Nanobody design against Clostridioides difficile McrC

The target is McrC, the specificity protein of a 5-methylcytosine restriction system in Clostridioides difficile. The sequence used here may represent a single domain.

Target sequence: MWDNSFRETYIQDKSKFLLKNEQTGKKNFNLRPDIVLYDLKNEYEIIIDTKWKAIEVDSNVFYRSSDIYQMYAYITAYENAKRCILLYPCIQKDKNYSSWKLSESFKGKFIEAKTVRLDDIKNTKNDLKKIIFNYKF

Starting nanobody: QVQLQESGGGLVQAGGSLRLSCAASGSISSFNALGWYRQAPGKQRELVAVITDDGTNYADSVKGRFTISRDNAKNTVYLQMDSLRPEDTAVYYCNAVRFGRELEPYWGQGTQVTVSS

The site combines a helical stretch of the target, from S65 to A77, with the adjoining R64 and the strand and loop residues around W100 to F106 and I111. The binder is a 117-residue nanobody that meets this surface with its CDR loops and part of its framework. Numbering runs sequentially along each chain and follows no antibody scheme.

All structures and outcomes here are computed predictions about the interface, and none is measured. Each step makes one or two substitutions in the incumbent, the best design so far, and is compared with it. Substitutions always refer to the binder.

Q: In step 1, is the predicted effect of T52V on affinity positive, negative or null?

A: Strongly negative. In the starting design, T52 of CDR2 rests against target S65 and S66, but the variant has no reliable pose. Valine has nearly the shape of threonine, with a methyl in place of the hydroxyl, so polarity probably matters beside these serines. The starting design remains the incumbent.

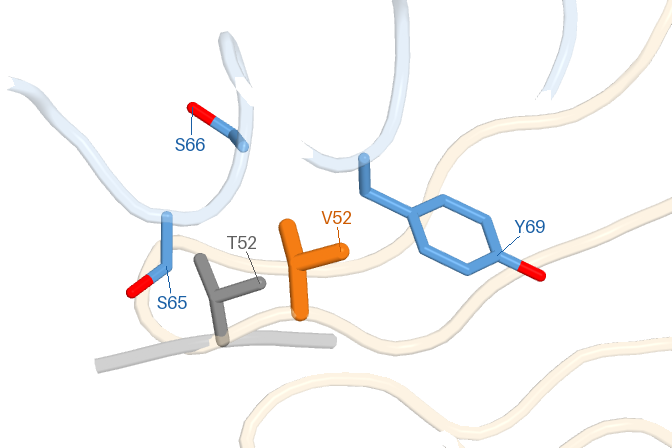
T52V beside target S65, S66 and Y69, with the old side chain in gray, the new one in orange and target residues in blue. These views use one predicted model apiece and draw its polar contacts as dashes; a bond that most other predictions lack is treated as absent in the text.

Q: In step 2, is the V50F/L103I variant expected to hold onto the target as well as before?

A: Yes, and even better. In CDR2, V50 lies against target F29 and Y69, whereas F50 meets S66 and Y69. In CDR3, I103 keeps the leucine's contacts with target Y72 and W100 and its backbone hydrogen bond to K101, and also reaches I111. Binder F99 picks up target Y69 too. Closer nonpolar packing is a plausible cause, though neither substitution can take the credit alone. Both are carried forward.

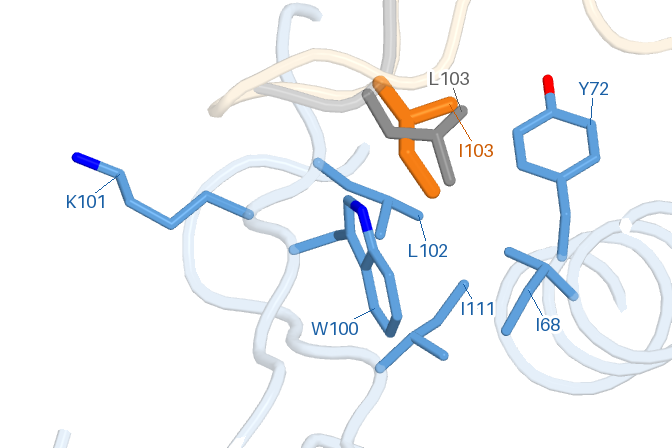
L103I among target I68, Y72, W100, K101, L102 and I111.

Q: In step 3, would A33E/F50G be expected to raise or lower binding relative to the incumbent?

A: Lower it sharply, most likely, and no dependable complex emerges. A33 in CDR1 and F50 both touch target Y69 in the incumbent. Glutamate puts a larger, charged group beside that ring while glycine removes an aromatic partner, and either could be responsible. The pair is dropped.

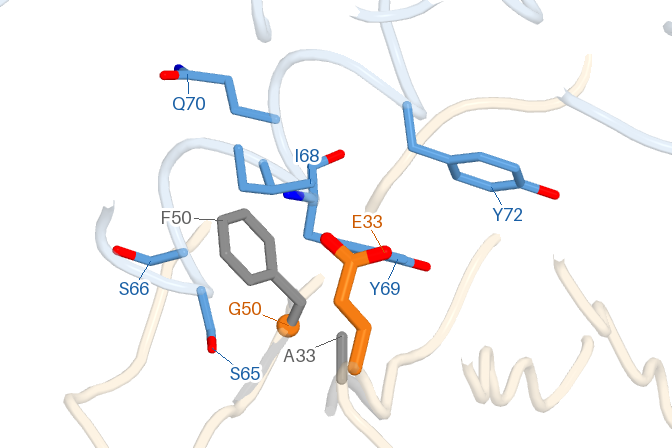
A33E/F50G laid onto the earlier pose, near target S65, S66, I68, Y69, Q70 and Y72.

Q: In step 4, would you call E102Q a stronger or weaker binder in the prediction?

A: Neither; it is comparable. E102 in CDR3 forms a salt bridge with target K101 in the starting design, but only grazes K101 and S103 in the incumbent. Q102 rests against K101, and framework L47 gains contact with target A73. The negative charge appears dispensable here. The incumbent keeps E102.

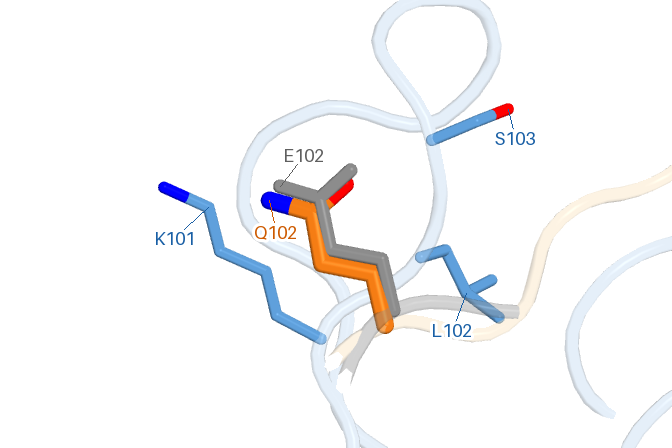
E102Q next to target K101, L102 and S103.

Q: In step 5, what effect is D54T/F99V predicted to have on affinity?

A: A large negative one, with no trustworthy pose. D54 in CDR2 touches target R64 and hydrogen-bonds to S66 and the backbone of S65. F99 in CDR3 covers target S65, I68 and Y69. The pair removes both a carboxylate and a broad ring, and the two losses cannot be separated. Neither substitution is kept.

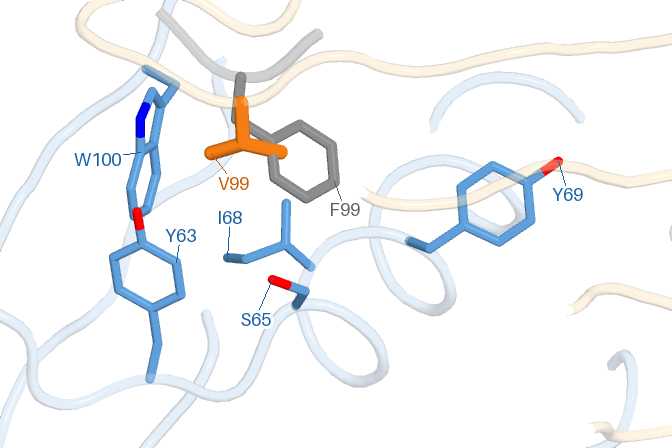
F99V near target Y63, S65, I68, Y69 and W100.

Q: In step 6, does the modelled A59R variant hold on as well as the incumbent?

A: Yes, about as well. A59 in CDR2 has no consistent target contact in the incumbent, while arginine reaches target F29. The position seems to lie at the rim, with room for a long side chain but little reward for one. A59 stays.

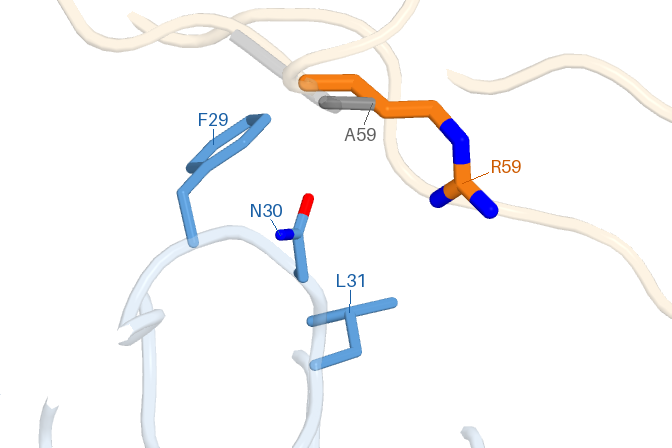
A59R beside target F29, N30 and L31.

Q: In step 7, should we expect F99N to raise or lower binding?

A: Lower it greatly, most likely. The binder's phenylalanine lies across target S65, I68 and Y69, and with asparagine the binder cannot be placed with confidence. A small polar amide is probably a poor cover for this largely nonpolar patch. As a lone substitution, it shows that position 99 matters in its own right. It is discarded.

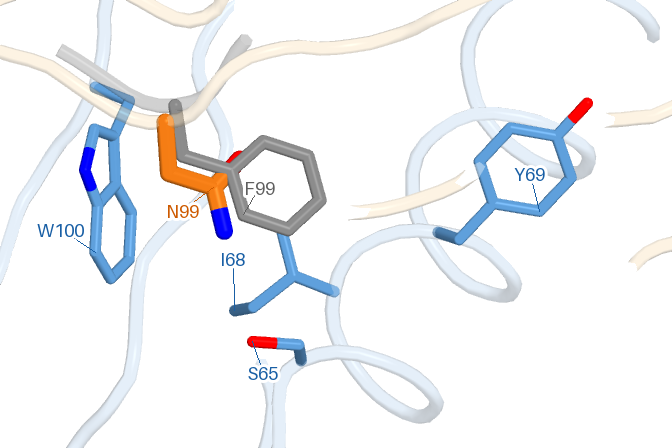
F99N facing target S65, I68, Y69 and W100.

Q: In step 8, is V97G predicted to make a stronger or weaker binder?

A: Much weaker. V97 in CDR3 sits against target Y69 and Y72, and the glycine variant finds no convincing pose. Removing the side chain probably leaves a gap beside the tyrosines and may also loosen the loop. Valine is retained.

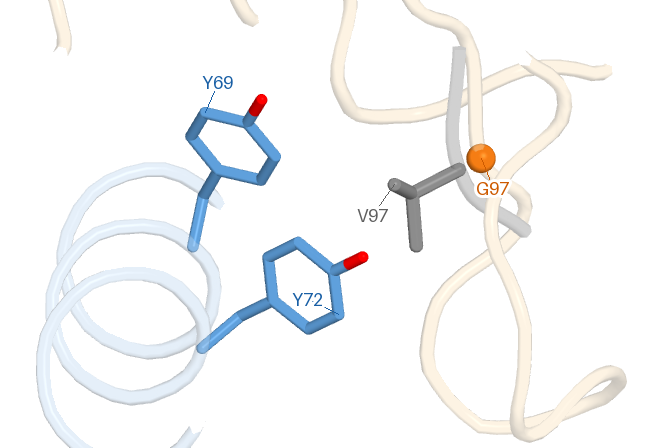
V97G laid onto the earlier pose, beside target Y69 and Y72.

Q: In step 9, is the computed effect of D54A/R101T on affinity positive, negative or null?

A: Heavily negative, and the binding pose becomes uncertain. Alanine cannot supply the side-chain hydrogen bonds that D54 offers target S65 and S66. Binder R101 in CDR3 only brushes target W100 and K101, which makes D54A the likelier cause, although the pair does not prove it. The incumbent stands.

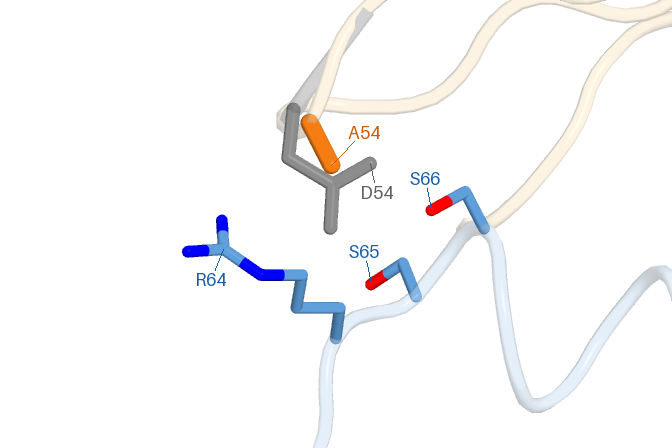
D54A laid onto the earlier pose, near target R64, S65 and S66.

Q: In step 10, is Y58F/P105D expected to hold onto the target as well as before?

A: Yes, and better still. P105 in CDR3 simply leans on target Y72. D105 keeps that contact, hydrogen-bonds to Y72 and reaches target F106, and binder N95 gains a hydrogen bond to Y72 as well. In CDR2, Y58 has no lasting contact and F58 only skims target F29. Polar partners for the Y72 hydroxyl are the more evident explanation, but the substitutions are not tested apart. Both join the incumbent.

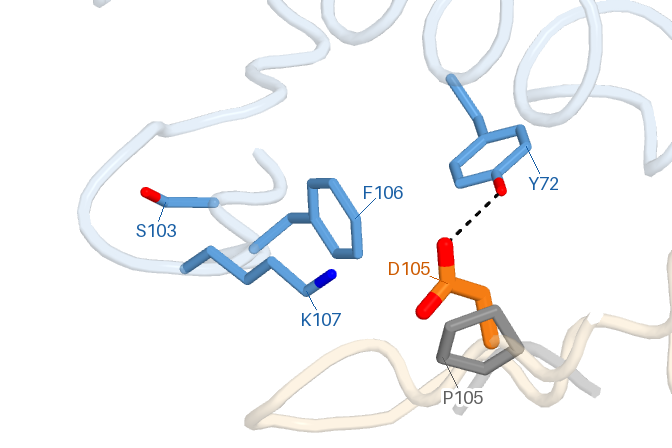
P105D with target Y72, S103, F106 and K107.

Q: In step 11, would A59F be expected to raise or lower binding?

A: Neither; it would likely leave binding about unchanged. A59 now touches target F29, and phenylalanine spreads across N28, F29 and N30. Elsewhere, binder D105 gains a hydrogen bond to target S103, while binder D54 loses its bond to the S65 backbone. The gains and the loss may cancel. The substitution is not adopted.

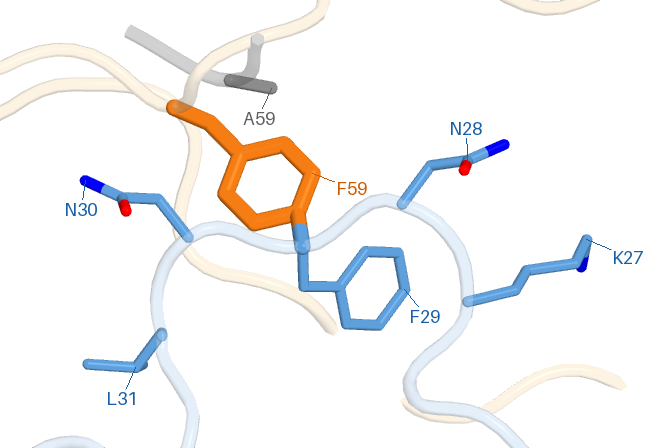
A59F along target K27, N28, F29, N30 and L31.

Q: In step 12, would you call the modelled G35P/R101T variant stronger or weaker?

A: Far weaker, with no settled pose. G35 in CDR1 is only just in reach of target Y69, and binder R101 now brushes target E104 and S105. Such faint contacts do not explain the result. Proline may distort the strand that holds position 35, but R101T could also contribute. Both are dropped.

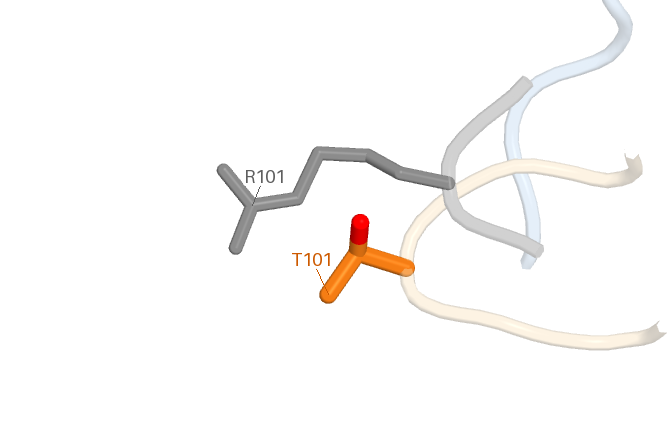
R101T, with no target residue close enough to be drawn.

Q: In step 13, how is A59V/I103Q predicted to affect affinity?

A: Very negatively, leaving no credible complex. A59 touches target F29, while I103 nestles among target Y72, E104, F106 and I111. Since position 59 accepts both arginine and phenylalanine, suspicion falls on the polar glutamine in a mostly hydrophobic pocket, though it is not tested alone. The incumbent is unchanged.

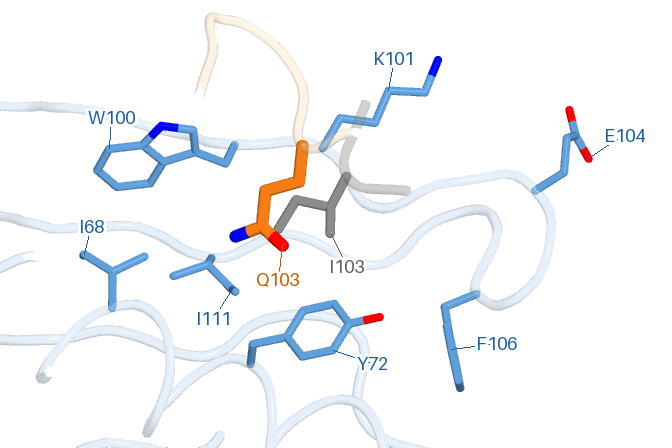
I103Q among target I68, Y72, W100, K101, E104, F106 and I111.

Q: In step 14, does G35P/F50W hold on as well as before in the prediction?

A: No, it holds on far less well and has no reliable placement. F50 fits against target F29, S66 and Y69, where tryptophan may be too bulky. However, G35P again puts proline at the edge of target Y69 and also appears in the loss at step 12, so this says little about tryptophan itself. Neither is carried forward.

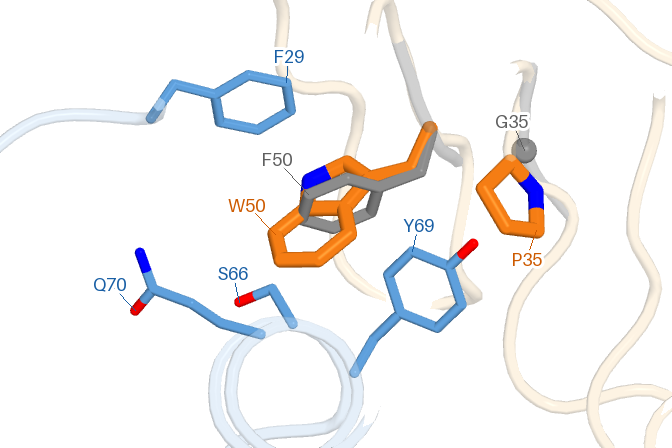
G35P/F50W laid onto the earlier pose, near target F29, S66, Y69 and Q70.

Q: In step 15, would F99W be expected to raise or lower binding relative to the incumbent?

A: Raise it, most likely. F99 contacts target S65, I68 and Y69. Tryptophan keeps S65 and I68 but trades Y69 for target W100, and the backbone of binder G100 gains a hydrogen bond to that same residue. The larger ring appears to bridge the target's helix and strand. Together with step 7, this suggests that position 99 wants a broad aromatic surface. F99W enters the incumbent.

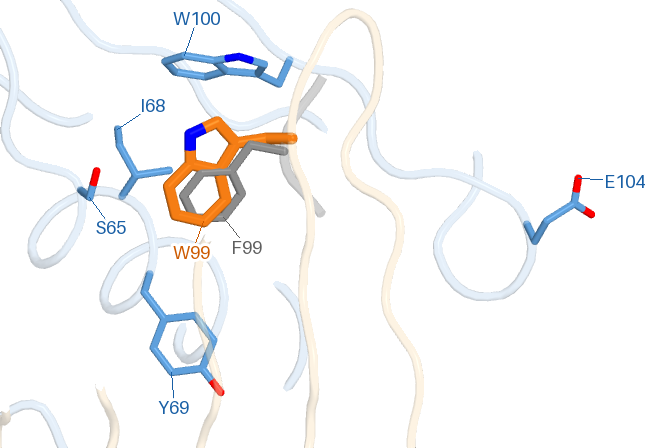
F99W with target S65, I68, Y69, W100 and E104.

Q: In step 16, does D54Y/N95D give a stronger or weaker predicted binder?

A: A much weaker one, whose pose is unresolved. D54 now forms a salt bridge with target R64 and hydrogen-bonds to the S66 side chain and the backbone of S65 and S66, a network that a bulky, neutral tyrosine is unlikely to reproduce. N95 in CDR3 hydrogen-bonds to target Y69 and Y72, and aspartate there swaps a donor for a charge. Either could do the damage, and both are rejected.

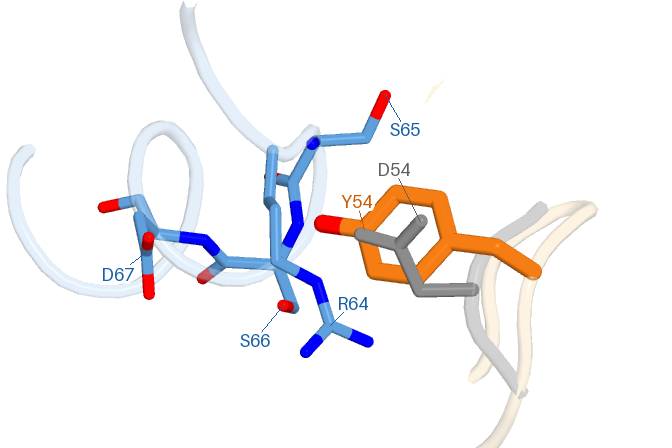
D54Y laid onto the earlier pose, near target R64, S65, S66 and D67.

Q: In step 17, is the expected effect of I103L/D105L on affinity positive, negative or null?

A: Strongly negative. In the incumbent, I103 contacts target Y72, W100, L102 and I111 and makes backbone hydrogen bonds with K101 and S103, while D105 bonds to Y72 and touches F106. The variant adopts a different pose, with L103 on target I121 and T124 and L105 on I121. Leucine at 103 suits the original site in the starting design, so losing the aspartate may matter more, but this is not isolated. The incumbent stays.

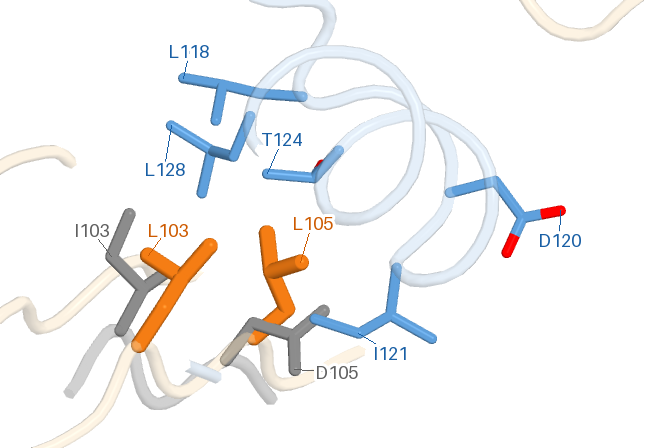
I103L/D105L with the old binder laid onto the new pose, near target L118, D120, I121, T124 and L128.

Q: In step 18, is the D54V variant predicted to hold onto the target as well as before?

A: No, it holds on much less well, and no firm pose is found. Valine can make neither the salt bridge with target R64 nor the side-chain hydrogen bonds to S65 and S66. This lone substitution shows that changing D54 can be enough to undo the modelled interface, in keeping with the paired threonine, alanine and tyrosine variants. D54 is kept.

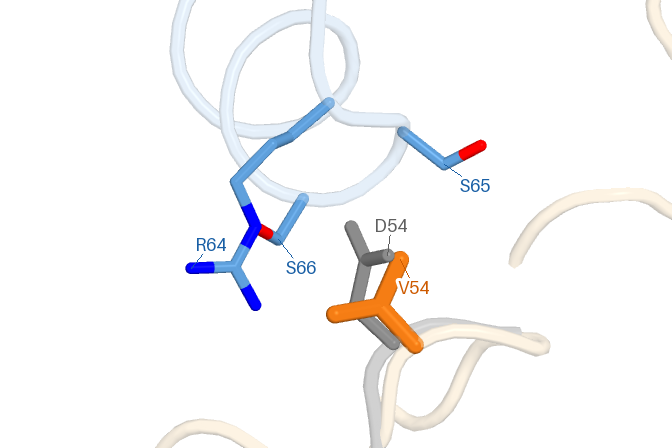
D54V laid onto the earlier pose, beside target R64, S65 and S66.

The best design overall is the incumbent from step 15, which carries V50F/Y58F/F99W/L103I/P105D. It is predicted to bind far better than the starting nanobody, and its interface is modelled with confidence.

Final nanobody: QVQLQESGGGLVQAGGSLRLSCAASGSISSFNALGWYRQAPGKQRELVAFITDDGTNFADSVKGRFTISRDNAKNTVYLQMDSLRPEDTAVYYCNAVRWGREIEDYWGQGTQVTVSS

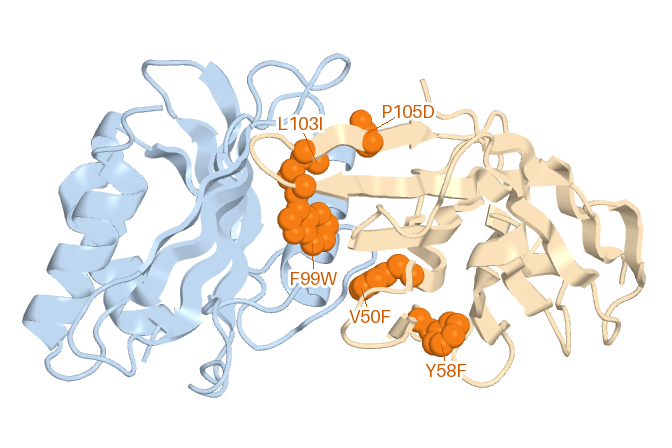
The whole final complex, with the target in pale blue, the binder in pale orange and side chains that differ from the start as orange spheres.

The predictions favor a binder that surrounds target Y69 and Y72 with both packing and hydrogen bonds. Binder A33, L47, F50 and V97 supply the nonpolar contact, while Y37, N95, D105 and W107 supply the polar partners. They also favor a large aromatic at binder position 99, with tryptophan the best tried, reaching target I68 and W100. Position 103 appears to want a branched hydrophobic residue near target Y72 and I111, with its backbone bonded to K101 and S103. At target R64, S65 and S66, the preference is for small polar side chains in CDR2, namely threonine at 52 and aspartate at 54.

Binder positions 59 and 102 tolerate some change without a predicted gain. The predictions argue against valine at 52 or 54, glycine at 97 and a small polar residue at 99. On the less certain evidence of paired substitutions, they also discourage proline at 35, glutamine at 103 and leucine at 105.